# Mutating a minibinder against a VOC family protein

The target was a VOC family protein from Actinomycetota.

Target sequence: MKTIWIELAALDIDRANRFYAAVFGHDPIDVARGDGRAIVIIPGDPVVSLNETTGFLPDGHGTLPYFDVDASASEAVATVIEAGGSVVESISERPGYGFFALVADTEGNHFYVHSSTR

Starting binder: GRPPVRRLPPDLDPNDPAALRAYFARHPVGGDRVVIVLRAPGSDAPPLVIRSTNPAALIEVHAKILRNFPRLRAERVEVRLRR

The two are predicted to dock like this:
Amino acid sequence: MKTIWIELAALDIDRANRFYAAVFGHDPIDVARGDGRAIVIIPGDPVVSLNETTGFLPDGHGTLPYFDVDASASEAVATVIEAGGSVVESISERPGYGFFALVADTEGNHFYVHSSTR
Amino acid sequence: GRPPVRRLPPDLDPNDPAALRAYFARHPVGGDRVVIVLRAPGSDAPPLVIRSTNPAALIEVHAKILRNFPRLRAERVEVRLRR
């Protein structure tokens, strides 16, 4: 079994895309299909997209993605704030696992930033 | 003038991400959009259309689609001039 695709809900997909473009730093990929519009924000394994779909709502109480960043945890958190997101839990070390911060995007989705450096 | 779509060489396989990657490394798109249209053969479902001004990132997603959804095939790759 492997995870191939993750969707993040967006109330305003263009606003959400501006946030993730600033935080993750790569060009978006538009996806069109018969059921609506999506934007790929991470072209990795899994692919991660923003989806604007009726009834698919941003959530901070369910599944929490962990995104490994190339920057330090502090630099990533500063970028999240500058891009209009917020800090839910400040940077903390989990010994042996690195540094983590719980943040929220402009839509209200929560995710962990992970880095090997503070 | 410029046509709305640039045709790619006929021997460039739209289902070969390595070949697409090599082609666009040598033929930059200069801000034009690369568009890939994928479909399951024999299906009447709407096609999956992906597009970007960044060919390398687009081809990375394209390769993952082909790998993870092996019945989907690209029916064409286009460079759409302007926009």

Every structure and binding outcome here came from prediction, and nothing was measured.

## Strand 2 and helix 2

Round 1 combined R51P, K64R and N68R. In strand 2, R51 paired backbones with target D30 and packed against it. In helix 2, K64 hydrogen-bonded to the target's P43 backbone and lay against G44, D45 and V47, while N68 touched target I4. For this variant, binding probably deteriorated sharply, so the starting design remained the incumbent. No reliable pose emerged. Proline, which lacks a backbone NH, was a natural suspect, though the mutations could not be separated.

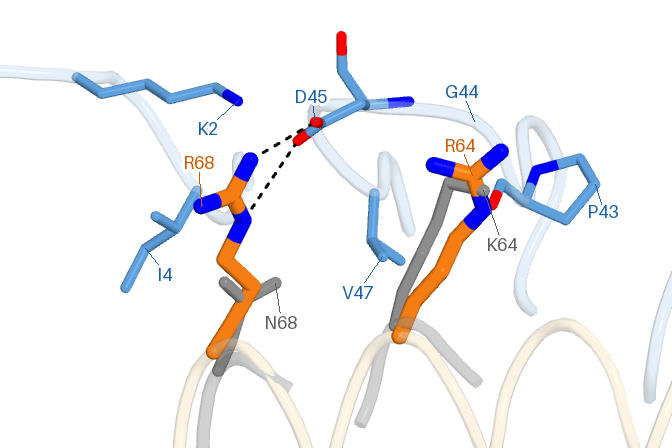
K64R and N68R by target K2, I4, P43, G44, D45 and V47, with old side chains gray, new ones orange and target residues blue. Each close-up shows one of several predicted models, with close polar atoms joined by dashes; only those that persist from model to model count as bonds in the text.

Round 2 tried L48D, R51I and S52T, all in strand 2. L48 grazed target V31, A32 and R33, R51 paired with D30, and S52 hydrogen-bonded to the P28 backbone while resting on I29. The model said the trio greatly weakened the interface. It could not place the binder with confidence, and any of the three might have been responsible.

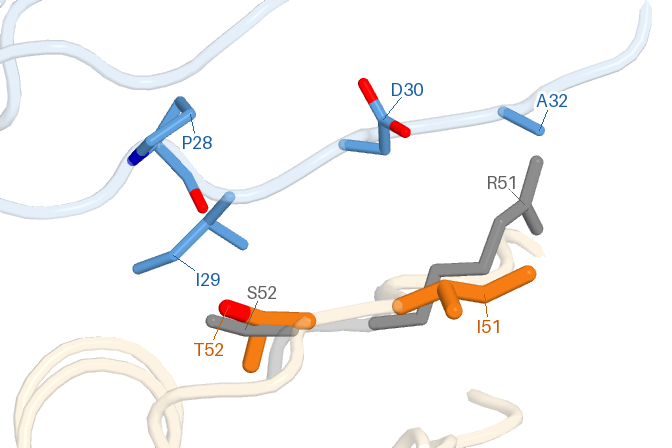
R51I and S52T, overlaid on the earlier pose, with target P28, I29, D30 and A32.

Round 3 tested L58E, at a helix 2 leucine that only brushed target I29. Incorporating it was predicted to reduce affinity, and the pose became uncertain. Such a faint contact explained little, though a charge may have been unwelcome near the hydrophobic I29.

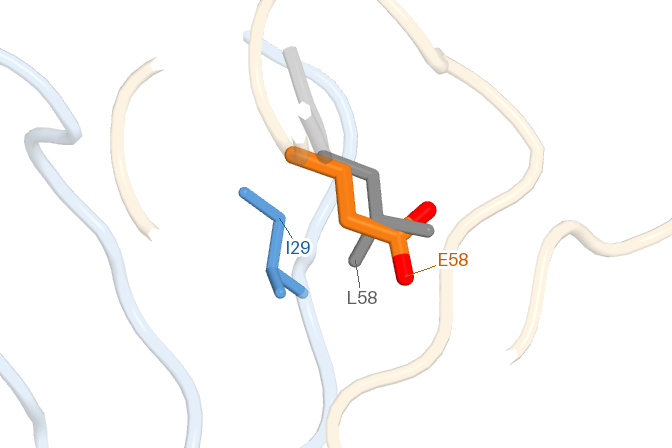
L58E beside target I29.

Round 4 made V49L, where the strand 2 valine shared a backbone hydrogen bond with target A32. According to the prediction, the binder was about as good at holding the target as before, so the incumbent stayed. Leucine kept the bond, suggesting that the main chain did the work here.

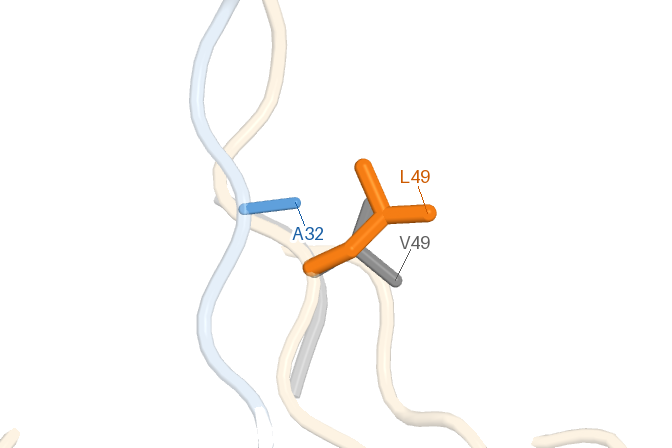
V49L beside target A32.

Round 5 brought together R51V, N54R and L58Y. R51 paired with target D30, the loop residue N54 hydrogen-bonded to and packed on D27, and L58 skimmed I29. Binding probably became much poorer, and no convincing complex formed. Extra bulk at 54 or 58 may have interfered, but neither change was isolated.

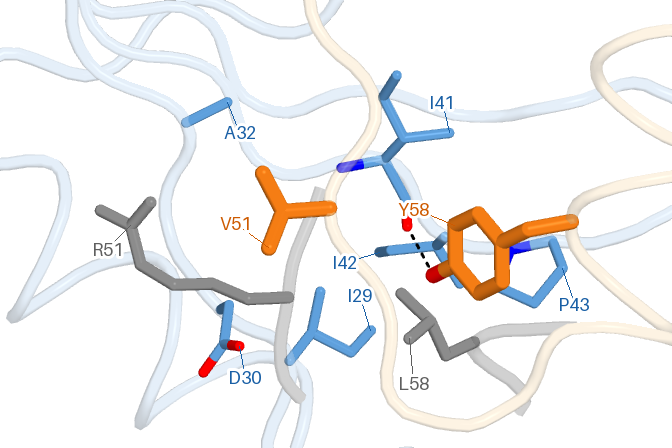
R51V and L58Y with target I29, D30, A32, I41, I42 and P43.

## The strand pairing

Round 6 tried S52F alone, replacing the serine that sat against target P28 and I29. The model said this severely weakened the interface, and it gave no dependable pose. A phenyl ring was likely too large for a spot so close to the target's backbone.

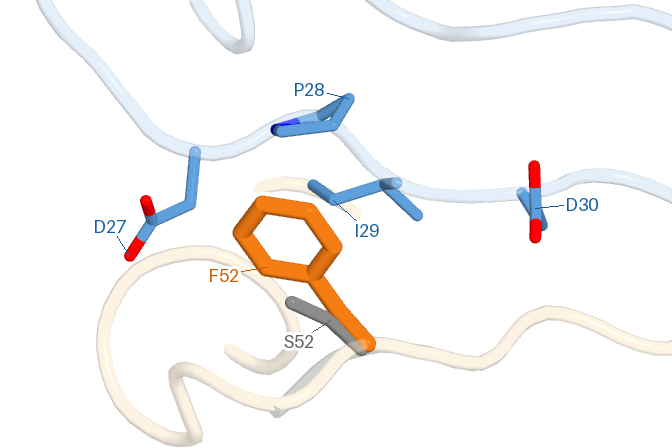
S52F, overlaid on the earlier pose, with target D27, P28, I29 and D30.

Round 7 isolated R51P, at the residue paired with target D30. Incorporating it was expected to cut affinity drastically. The binder had no settled position, presumably because proline cannot donate a backbone hydrogen bond and distorts a strand. This mutation alone could have accounted for round 1.

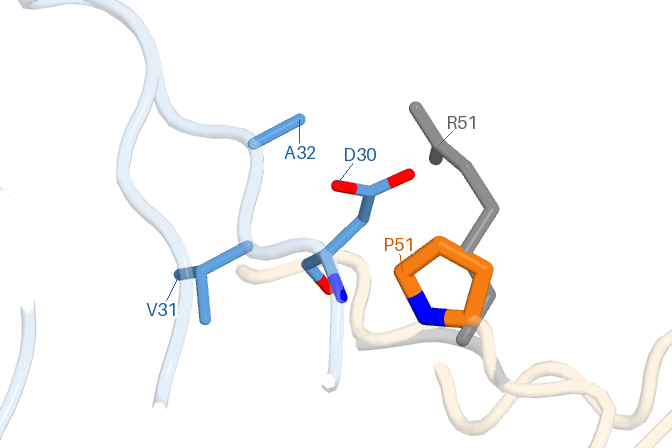
R51P, overlaid on the earlier pose, with target D30, V31 and A32.

Round 8 made V49P, at the backbone partner of target A32. According to the prediction, the binder became far worse at holding the target, with no trustworthy pose. Since leucine had been tolerated, the likely problem was proline's disruption of the backbone pairing.

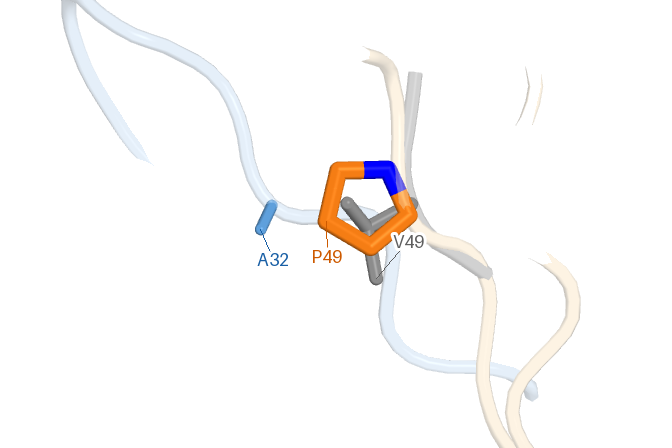
V49P beside target A32.

## Helix 2 and the neighboring strand

Round 9 tested A57P, early in helix 2, where alanine made only glancing contact with target I29 and P43. For this variant, binding probably improved greatly, and it became the incumbent. P57 packed against target P43. Proline often suits the first turn of a helix, where its missing NH costs little, so it may have stiffened the helix while adding nonpolar contact.

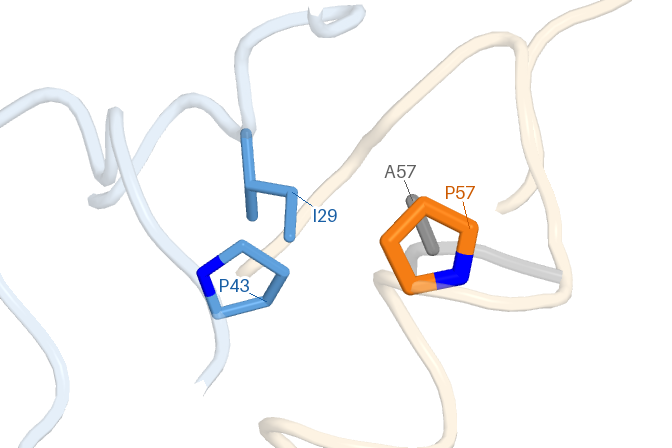
A57P with target I29 and P43.

Round 10 added V49I, S52N and L58I to the new incumbent. V49 paired with target A32, S52 met P28 and I29, and L58 lay at the edge of I29. The model said the set weakened the interface badly and left the pose unresolved. The two hydrophobic swaps were conservative, so I suspected crowding by N52, without proof.

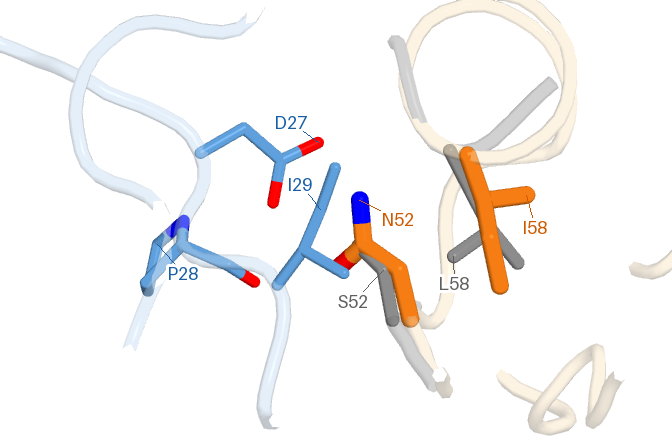
S52N and L58I with target D27, P28 and I29.

Round 11 combined N54K, L58E and I65M. N54 hydrogen-bonded to target D27, while L58 and I65 in helix 2 lightly touched I29 and W5, respectively. Incorporating them was predicted to reduce affinity steeply. No credible pose remained to show whether lysine could pair with the acidic D27, and L58E had already been unfavorable alone.

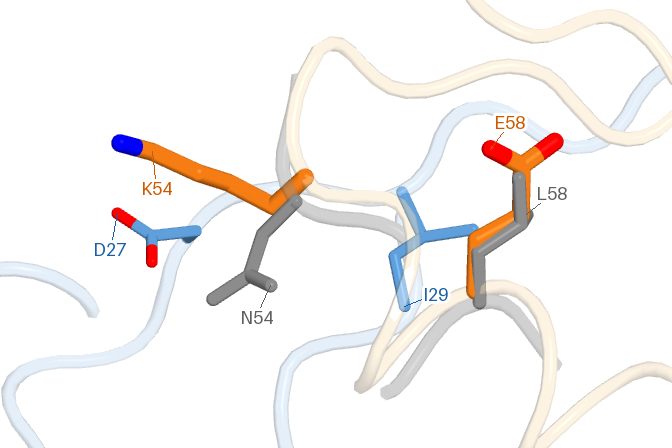
N54K and L58E with target D27 and I29.

Round 12 tried S52D, again at the serine bonded to the target's P28 backbone. According to the prediction, it made the binder much worse at holding the target, and the placement was unreliable. Aspartate is larger than serine and would have put negative charge near target D27 and D30. Either could have hurt.

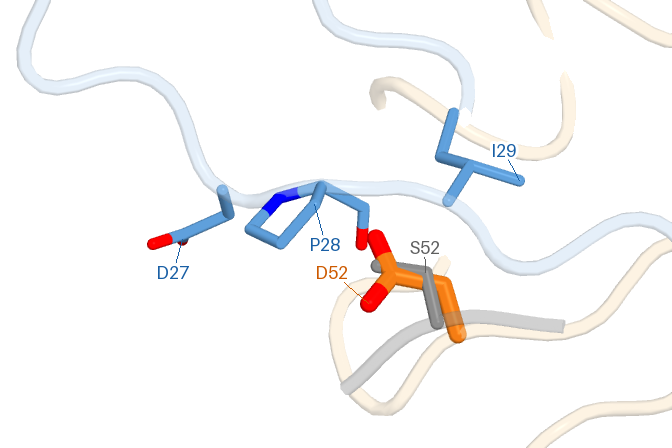
S52D with target D27, P28 and I29.

Round 13 made I50E, where the strand 2 isoleucine packed on target V31. Binding probably deteriorated a great deal, with no well-defined complex. Glutamate likely gave up hydrophobic packing and brought a charge into a nonpolar contact.

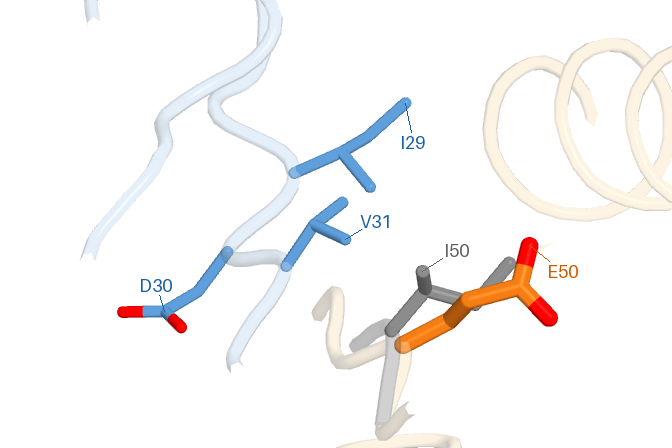
I50E with target I29, D30 and V31.

Round 14 grouped I50N, P57W and K64L. I50 rested on target V31, P57 on P43, and K64 bonded to the P43 backbone beside G44 and D45. The model said these changes heavily weakened the interface, and it found no firm pose. Losing the nonpolar I50 or the helpful P57 was each a plausible cause, so little could be concluded about L64.

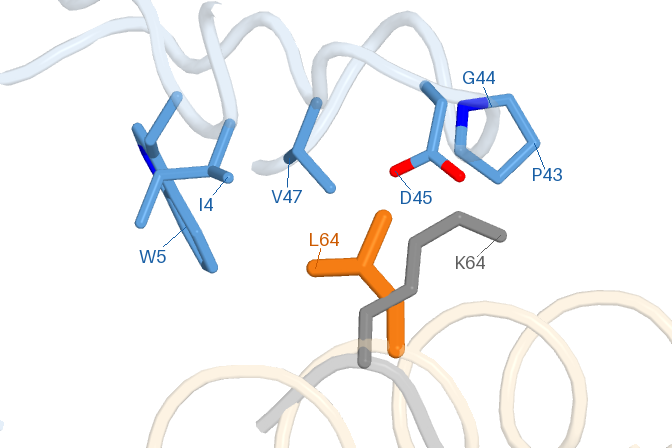
K64L with target I4, W5, P43, G44, D45 and V47.

## Around target D30, P43 and D45

Round 15 tested R51S, at the arginine that both paired with and packed against target D30. Incorporating it was predicted to boost affinity, and the variant became the incumbent. S51 kept the backbone bond but lost the packing, and the binder's own R33, in strand 1, gained a salt bridge to D30. The small serine may have made room for it. Isoleucine and valine had appeared here only alongside other mutations, so their own effects stayed unknown.

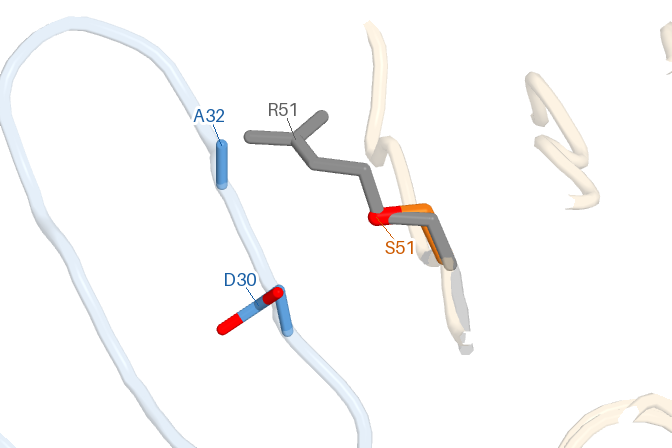
R51S with target D30 and A32.

Round 16 combined S52A, V61M and K64S. S52 still contacted target P28 and I29, V61 in helix 2 packed on I29 and P43, and K64 engaged the P43 to D45 loop. According to the prediction, the binder became better at holding the target, and this variant took over as the incumbent.

M61 reached across target W5, I29, V40, P43 and V47, and binder N68 gained a hydrogen bond to target K2. A52 kept only the I29 packing, while S64 hardly engaged the loop. Methionine's wider hydrophobic reach may have outweighed the lost hydrogen bonds, but no mutation could be credited alone. Alanine's tolerance suggested that small size mattered more at 52 than the hydroxyl.

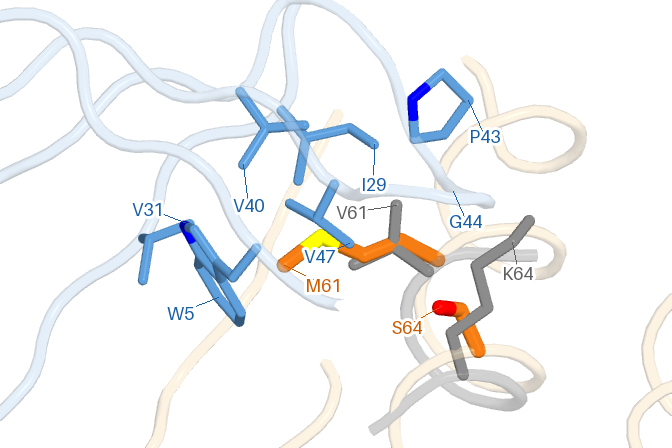
V61M and K64S with target W5, I29, V31, V40, P43, G44 and V47.

Round 17 tried E60D, R67Q and F69E. In helix 2, E60 packed on target P43 and R67 formed a salt bridge with D45. F69, in the following loop, covered I4 and W5. For this variant, binding probably deteriorated sharply.

None of the new residues held a stable contact. P57 and M61 also came off target P43, and M61 off V47, although binder L48 gained packing on target R33. Removing a salt bridge and an aromatic contact together likely loosened the helix from the target.

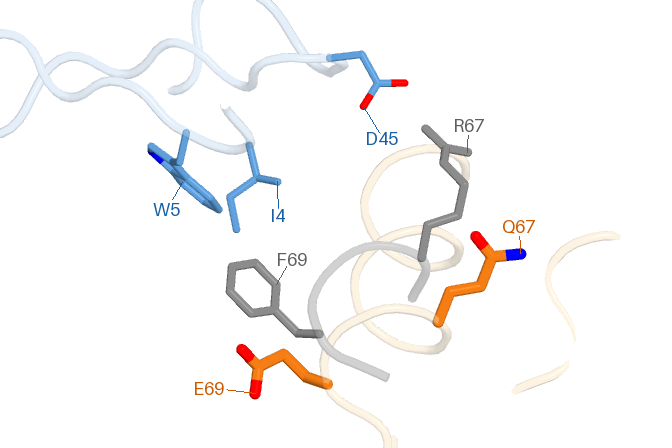
F69E and R67Q with target I4, W5 and D45.

## What this target wants from a binder

The best design was the round 16 variant, carrying R51S, S52A, A57P, V61M and K64S. It was predicted to bind far better than the start, with a confidently modelled interface.

Final binder: GRPPVRRLPPDLDPNDPAALRAYFARHPVGGDRVVIVLRAPGSDAPPLVISATNPAPLIEMHASILRNFPRLRAERVEVRLRR

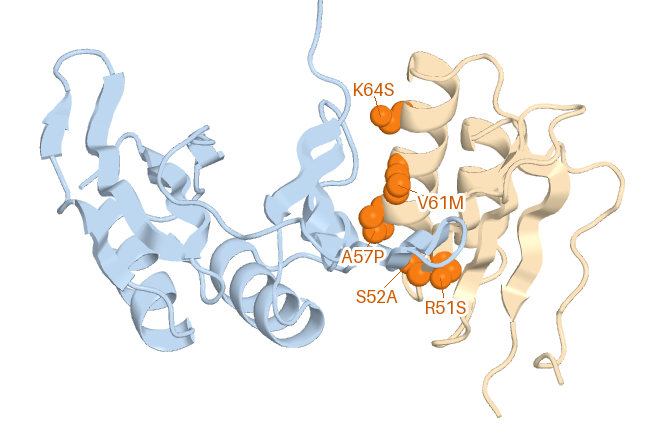
The final complex, with the target pale blue, the binder pale orange and side chains changed from the start as orange spheres.

The predictions favored intact backbone pairing from binder 49 and 51 to target A32 and D30, with no proline at either position. Valine or leucine served at 49, and serine at 51 let binder R33 reach D30. They also favored a hydrophobic residue at 50 against target V31, and serine or alanine at 52, where every variant with something larger fared badly.

In helix 2, they favored proline at 57 against target P43 and, as part of a combination, methionine at 61 in the hydrophobic patch around W5, I29 and V47. Lysine at 64 appeared dispensable in that setting. N54 on target D27, E60 on P43, R67 on D45, N68 on K2 and F69 on I4 and W5 looked worth keeping, though none was tested alone. Besides prolines in the paired strand, the clearest things to avoid were acidic side chains at 50, 52 and 58.